The nanobody covered a patch of strands and loops on a cupin type-2 domain-containing protein from unclassified Lachnospiraceae, where hydrophobic side chains lay among histidines and charged residues. All structures and changes in binding described here were computed, not measured.

Target sequence: MKLQLKERVAHELFQGKGDALICDIASSDMMHSKNRCFITIRLRQGASLGVHRHEKKSEIYFIMQGRGLYTDNGEEYEIKAGEAVICLDGDEHGILNQEKEELIFIALVINS

Starting nanobody: QVQLQESGGGLVQAGGSLRLSCATSTHILDSYDMAWFRQAPGKEREFVAVLEGVYRNTDYANSVKNRFTISRDNAKNTVYLQMNSLKPEDTAVYYCAAAQNASDPEDPEKWDNWGQGTQVTVSS

This is the structural model for those sequences.
Amino acid sequence: MKLQLKERVAHELFQGKGDALICDIASSDMMHSKNRCFITIRLRQGASLGVHRHEKKSEIYFIMQGRGLYTDNGEEYEIKAGEAVICLDGDEHGILNQEKEELIFIALVINS
Amino acid sequence: QVQLQESGGGLVQAGGSLRLSCATSTHILDSYDMAWFRQAPGKEREFVAVLEGVYRNTDYANSVKNRFTISRDNAKNTVYLQMNSLKPEDTAVYYCAAAQNASDPEDPEKWDNWGQGTQVTVSS
């Protein structure tokens, strides 16, 4: 079955800057067991997801396009296309696009 | 400041149904986590249900699972709690809550904005 993807906008997500443009790859009722969320996120220049903490879940970002400034429990580093990061249960993270090229990544949230 | 207004409470017989509404003052439902809590007389405020804004997942307290459903209507800036198969122990004041980052949804201290509450009374 081919999925029809629709884009939605989350404004100032996690007290971040600008808009996160989100496509739900699969709805939560299509995913079973530990799979909580499977989406793409698109950030234009200057947009960010603010630093936020996960409890009883972990989150993976896989970078599809561009590069971002990733905050990992207070440490900042760049991630770019082809790279992946994980925020473990109890940890916090955020990501900022400082570049003209749009930052596009997959986010997968898994229950612990 | 986000303002929340609950409505839809009332008196209902056991086994009955009610739908609570929480109107939000601004268009926040795609980015804010939204929850329902309840407080029975002499008890602490307890978690009922959460609807995650960005992730769109829902979770429920075990005591209401399969009986209650949290949902939303983004066009109306409104979150709902559909309550079916009501029991006398569901009697409480029901509160709507909102937060940009409710890292532990079951902890009332993780929620930044609260409504005034709406009374639900379930008679035997």

Numbering runs sequentially along each chain, without an antibody scheme. Every swap was made in the binder, on the best design so far, the incumbent.

The first variant, Tyr55 to Lys in CDR2, was predicted to underperform the starting design. The tyrosine had rested against target Phe14, Cys37, Ile39, His54 and Val109 and hydrogen-bonded to Glu59. Lysine gave no reliable pose, perhaps because a charge suited this largely nonpolar pocket poorly.

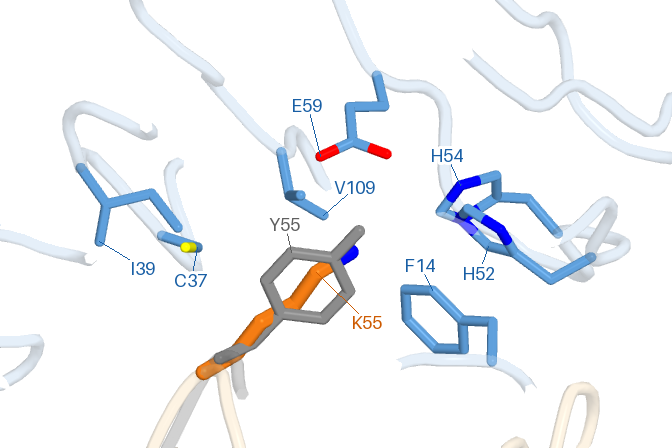
Tyr55 to Lys, with the old side chain gray, the new one orange, and target residues including Phe14, Cys37 and Glu59 blue. Only one of the repeated predictions is pictured each time, with dashes for its possible hydrogen bonds; the description keeps to bonds found in a majority of the models.

After Tyr55 to Arg, predicted affinity was lower. Arginine might in principle have paired with target Glu59, but no convincing complex emerged.

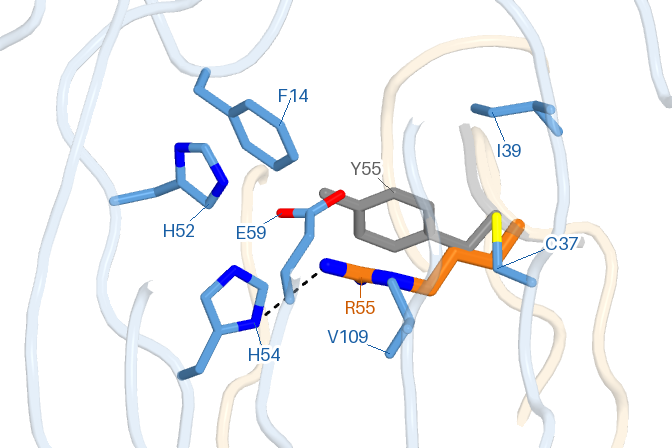
Tyr55 to Arg beside target Phe14, His54 and Glu59.

Asp30 to Tyr, Ser31 to Asn, Tyr55 to Gln and Asp104 to Glu together computed as strongly negative for binding. Besides the pocket tyrosine, this replaced a CDR1 serine bonded to the backbone of target His11 and a CDR3 aspartate touching target Glu55. The new pose was uncertain.

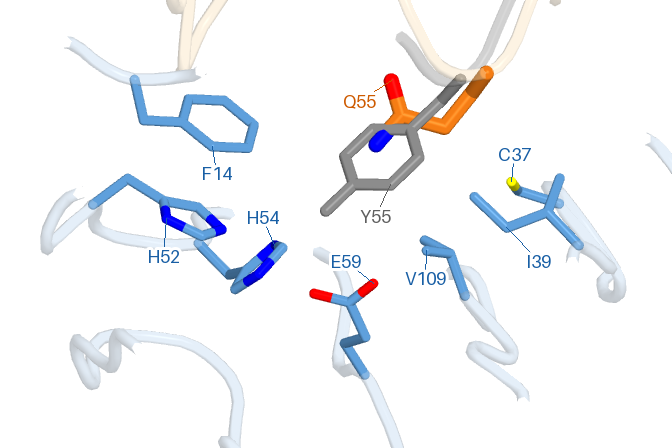
Tyr55 to Gln among target Phe14, Cys37 and Ile39.

Another variant combined Asp30 to Ser, Asn57 to Ser, Gln100 to Arg and Asp107 to Asn, and predicted binding declined. Binder Asn57 and Gln100 had hydrogen-bonded to the target's Arg36 backbone and Gln15, respectively. Disturbing those bonds may have mattered, but there was no dependable structure to check.

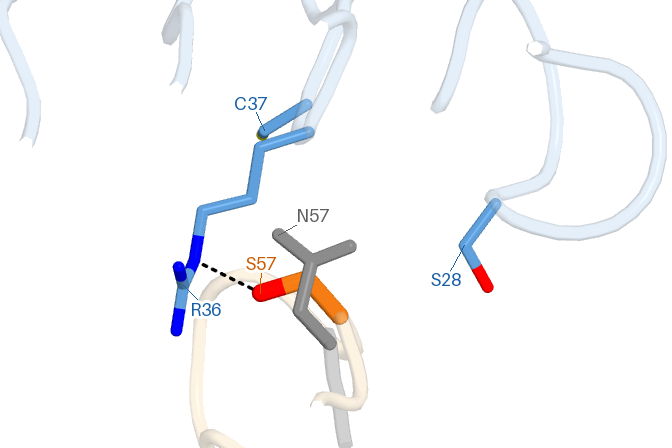
Asn57 to Ser near target Ser28, Arg36 and Cys37.

Asp30 to Gln, Val54 to Asp, Tyr55 to Thr and Arg56 to Gln made what was expected to be a much worse binder. It could not be placed reliably. The swaps put a charge where valine had met target Leu13 and Phe14, shortened the pocket residue and removed the salt-bridge partner of target Asp24.

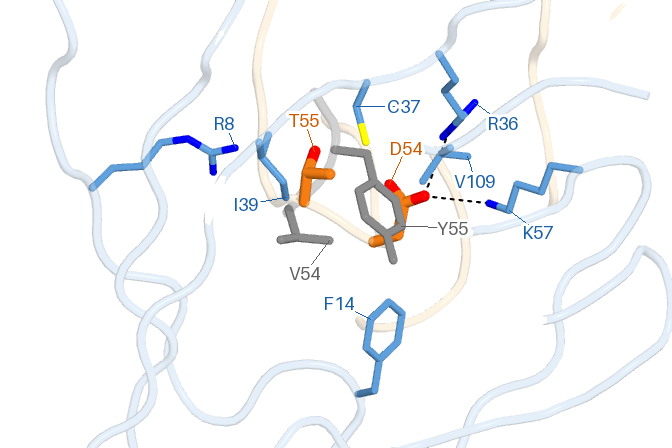
Tyr55 to Thr and Val54 to Asp with target Arg8, Phe14 and Cys37.

With Ser31 to His, Val54 to Phe and Tyr55 to Asn, the binder was predicted to fall far behind the incumbent. No pose was trustworthy, though crowding beside target Leu13 and an underfilled pocket were both plausible.

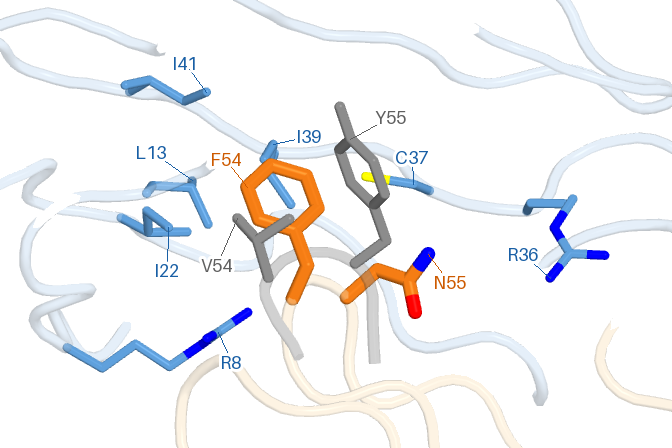
Val54 to Phe and Tyr55 to Asn with target Leu13, Ile22 and Cys37.

Following Arg56 to His, Ser103 to Phe and Asp104 to Gly, modelled affinity dropped. The arginine had paired with target Asp24, and both CDR3 residues had leaned on target Glu55. An unresolved pose left the cause open.

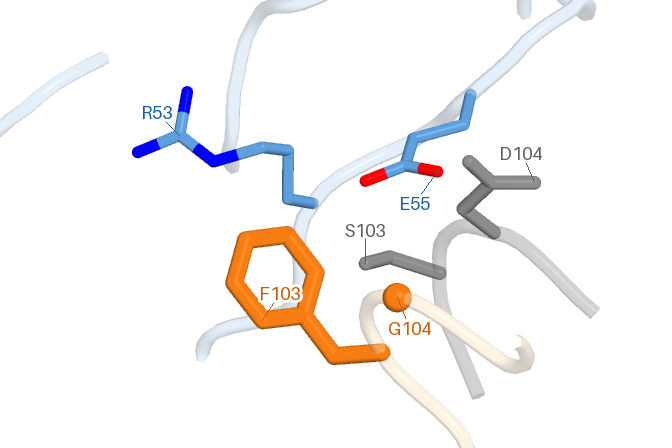
Ser103 to Phe and Asp104 to Gly beside target Arg53 and Glu55.

Asn57 to Tyr alone computed as strongly positive for binding and became the incumbent. This CDR2 position kept its packing against target Arg36 but gave up the hydrogen bond to its backbone, while binder Asp59 lost its salt bridge to the same arginine. An aromatic ring offers arginine a broad face, which may have outweighed both losses.

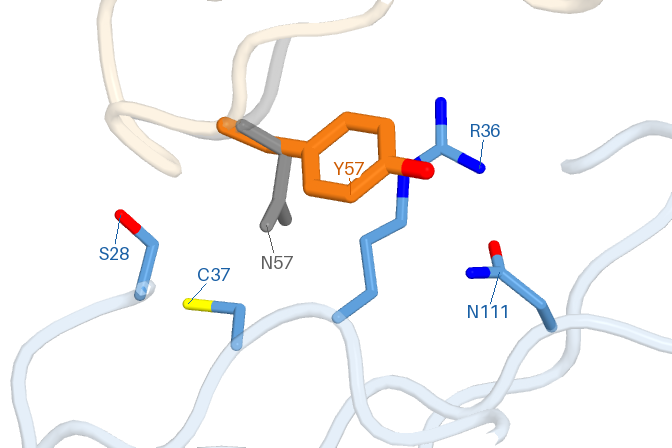
Asn57 to Tyr with target Ser28, Arg36 and Asn111.

CDR3 then received Asn101 to Asp, Ser103 to Leu and Asp104 to Val, and the predicted result was a decline. In the incumbent, these positions had engaged target Phe14, Arg53, Glu55, Lys56 and Lys57. Now the binder sat differently, with the leucine against target Lys34, Arg36 and Asn111 and the salt bridge to Lys56 gone.

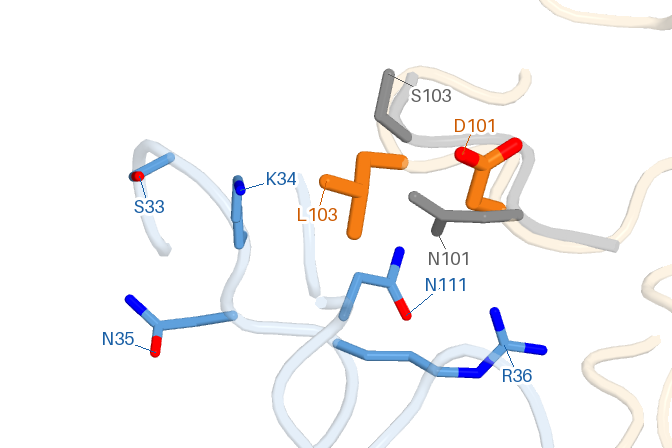
Ser103 to Leu and Asn101 to Asp near target Lys34, Arg36 and Asn111, with the old binder laid onto the new pose.

Asp59 to Gly in CDR2 gave what was expected to be a worse binder. Neither residue held a steady contact, so the reason was unclear, although binder Val54 slipped off target Phe14.

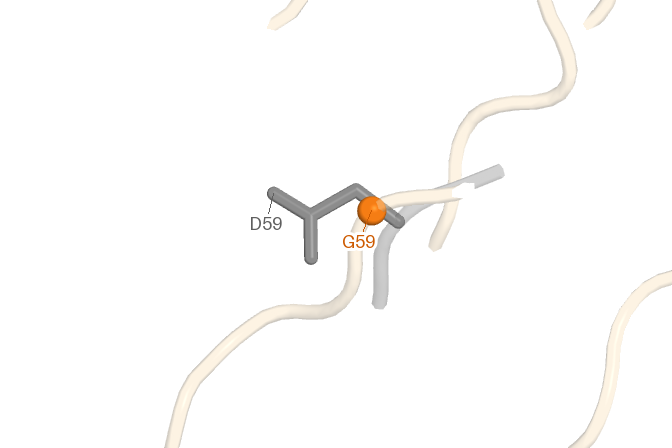
Asp59 to Gly, with no target residue close enough to draw.

A variant carrying Ser31 to His, Tyr55 to Arg, Ser103 to Pro and Asp104 to Glu was predicted to trail the incumbent badly. The arginine lay near target Lys57 and the glutamate near target Glu55, both probably repulsive pairings. Position 103 also lost its backbone hydrogen bond to target Lys57.

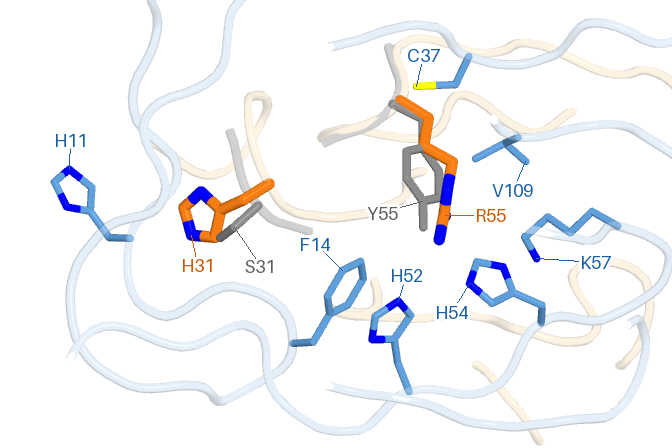
Tyr55 to Arg and Ser31 to His with target His11, Cys37 and Lys57.

After Tyr55 to Ile, computed affinity was much lower. Isoleucine touched target Arg36 and Cys37 but missed Phe14, His54 and Val109, and binder Val54 also left Phe14. Hydrophobicity alone seemed insufficient, since this short, branched side chain apparently lacked the reach.

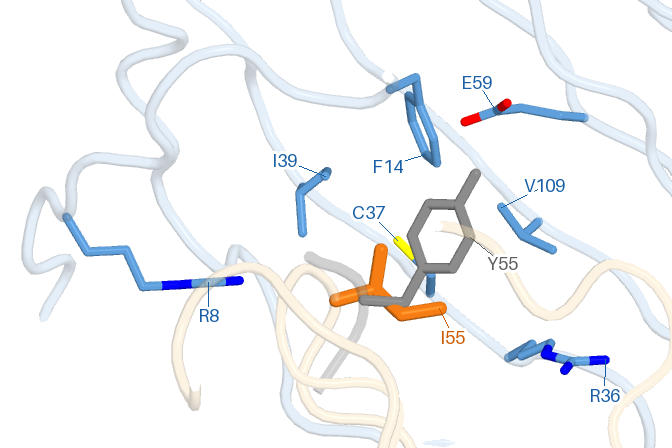
Tyr55 to Ile among target Phe14, Arg36 and Cys37.

Val54 to Thr, Tyr55 to Arg, Arg56 to Thr and Tyr57 to Ser came out as strongly negative for predicted binding. This stretch had spanned target Arg8, Leu13, Phe14, Arg36 and Cys37. Made polar throughout, it yielded no credible pose.

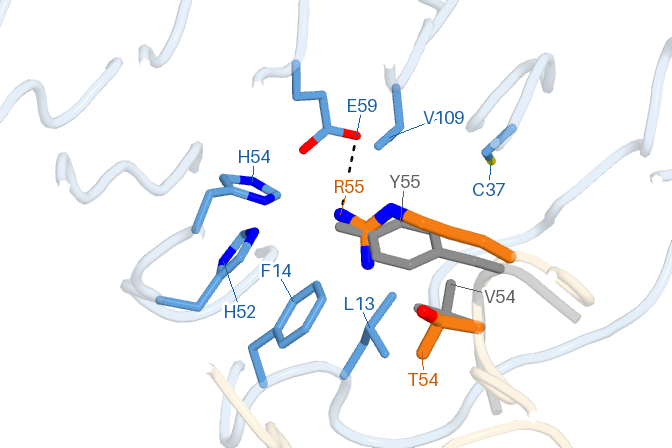
Tyr55 to Arg and Val54 to Thr near target Leu13, Phe14 and Cys37.

The next swap was Tyr55 to Thr, and modelled binding declined. Of the tyrosine's target partners only Cys37 remained, and binder Ser103 lost its packing against target Arg53 and Glu55. A new salt bridge from binder Asp30 to target Arg8 evidently did not compensate.

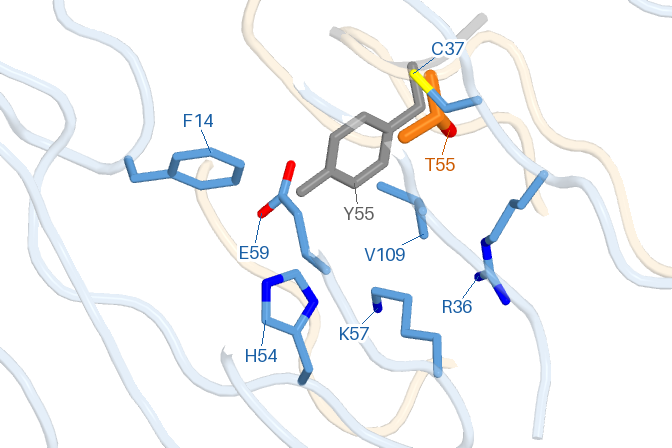
Tyr55 to Thr beside target Phe14, Cys37 and Val109.

Glu52 to Leu, Tyr55 to Val, Arg56 to Asn and Tyr57 to Arg produced, by prediction, a far worse binder. Its placement was uncertain, but target Arg36 stood to lose both its acidic partner and its aromatic neighbor while gaining a like charge nearby.

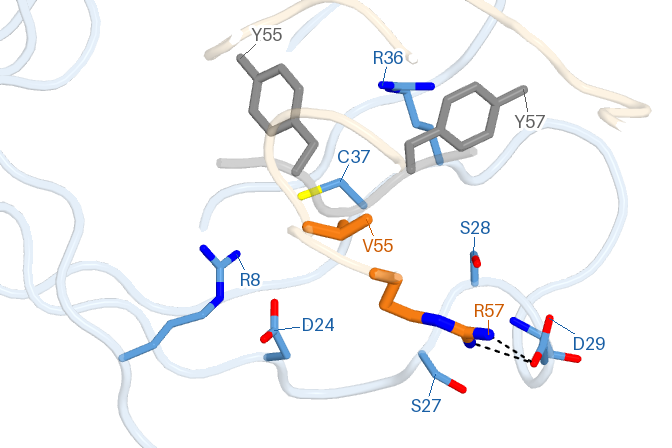
Tyr55 to Val and Tyr57 to Arg with target Asp24, Arg36 and Cys37.

With Tyr55 to Met, Asn101 to Tyr and Pro105 to Val, the binder was predicted to outperform the incumbent, and all three were kept. Methionine, long and uncharged, retained target Phe14 and Cys37. The new tyrosine kept the asparagine's contact with Phe14, added target His52 and Arg53, and hydrogen-bonded to the Arg53 backbone and to Lys57. Position 105 still only grazed target Arg36. The tyrosine looked the likeliest contributor, but no variant isolated it.

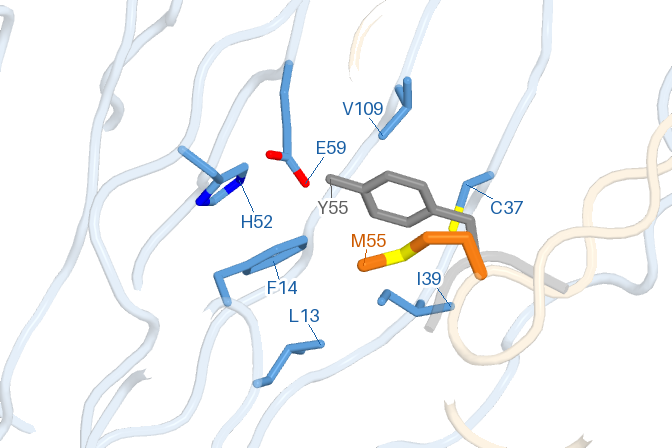
Tyr55 to Met among target Phe14, Cys37 and Ile39.

After Tyr57 to Phe, Tyr101 to His and Asp104 to Gly, predicted affinity fell steeply. The pose shifted, and the three positions lost, respectively, hydrogen bonds to target Asn111 and Lys57 and the salt bridge to target Lys56. Both new rings still packed, suggesting that the polar links mattered, though binder Met55 also left target Phe14.

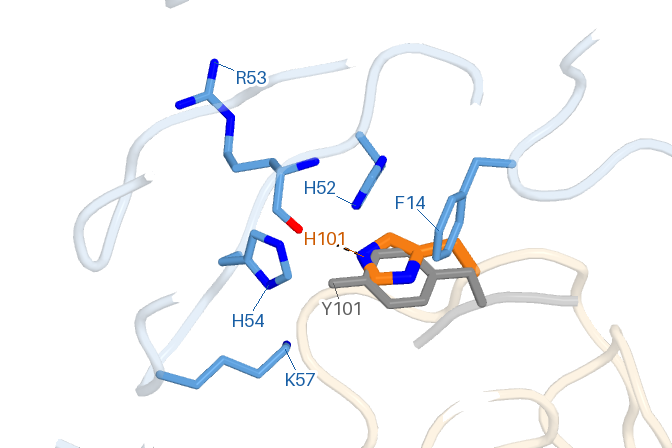
Tyr101 to His with target Phe14, His52, Arg53 and Lys57.

Asp59 to Gly, Gln100 to Arg, Glu109 to Lys and Trp111 to Tyr computed as positive for binding and were carried forward. The arginine merely brushed target Glu12, the others made no lasting contact, and binder Tyr57 lost its bond to target Asn111. The contacts did not explain the gain, or why a glycine unfavorable on its own earlier was tolerated here.

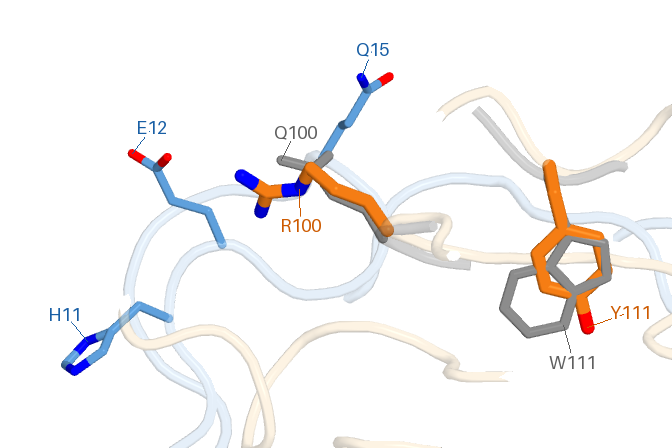
Gln100 to Arg and Trp111 to Tyr with target His11, Glu12 and Gln15.

That variant was the best overall, predicted to bind far better than the start. It carried Met55, Tyr57 and Gly59 in CDR2, and Arg100, Tyr101, Val105, Lys109 and Tyr111 in CDR3.

Final sequence: QVQLQESGGGLVQAGGSLRLSCATSTHILDSYDMAWFRQAPGKEREFVAVLEGVMRYTGYANSVKNRFTISRDNAKNTVYLQMNSLKPEDTAVYYCAAARYASDVEDPKKYDNWGQGTQVTVSS

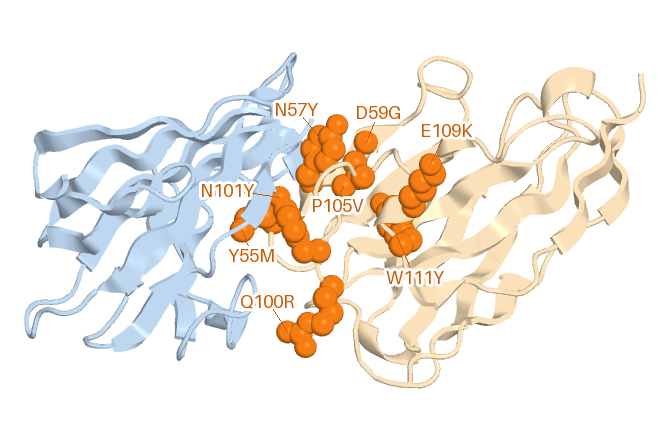
The whole final complex, with the target pale blue, the binder pale orange and side chains that differ from the start as orange spheres.

The predictions favored an interface carried by CDR2 and CDR3. In CDR2, that meant tyrosine at 57 against target Arg36, the clearest single gain, with acidic Glu52 bridging to the same arginine and nonpolar Val54 on target Leu13. Position 55 did best with a long, uncharged side chain, tyrosine or methionine, reaching both target Phe14 and Cys37.

In CDR3, the favored arrangement placed a tyrosine at 101 against target Phe14 and His52, a small hydrogen-bonding residue at 103 beside target Glu55 and Lys57, and an aspartate at 104 paired with target Lys56, while binder Lys110 paired with target Glu55. The predictions argued most directly against positive or short, branched side chains at 55. On the weaker evidence of combined swaps, they also disfavored making the CDR2 tip wholly polar or stripping CDR3 of its hydrogen bonds and salt bridges.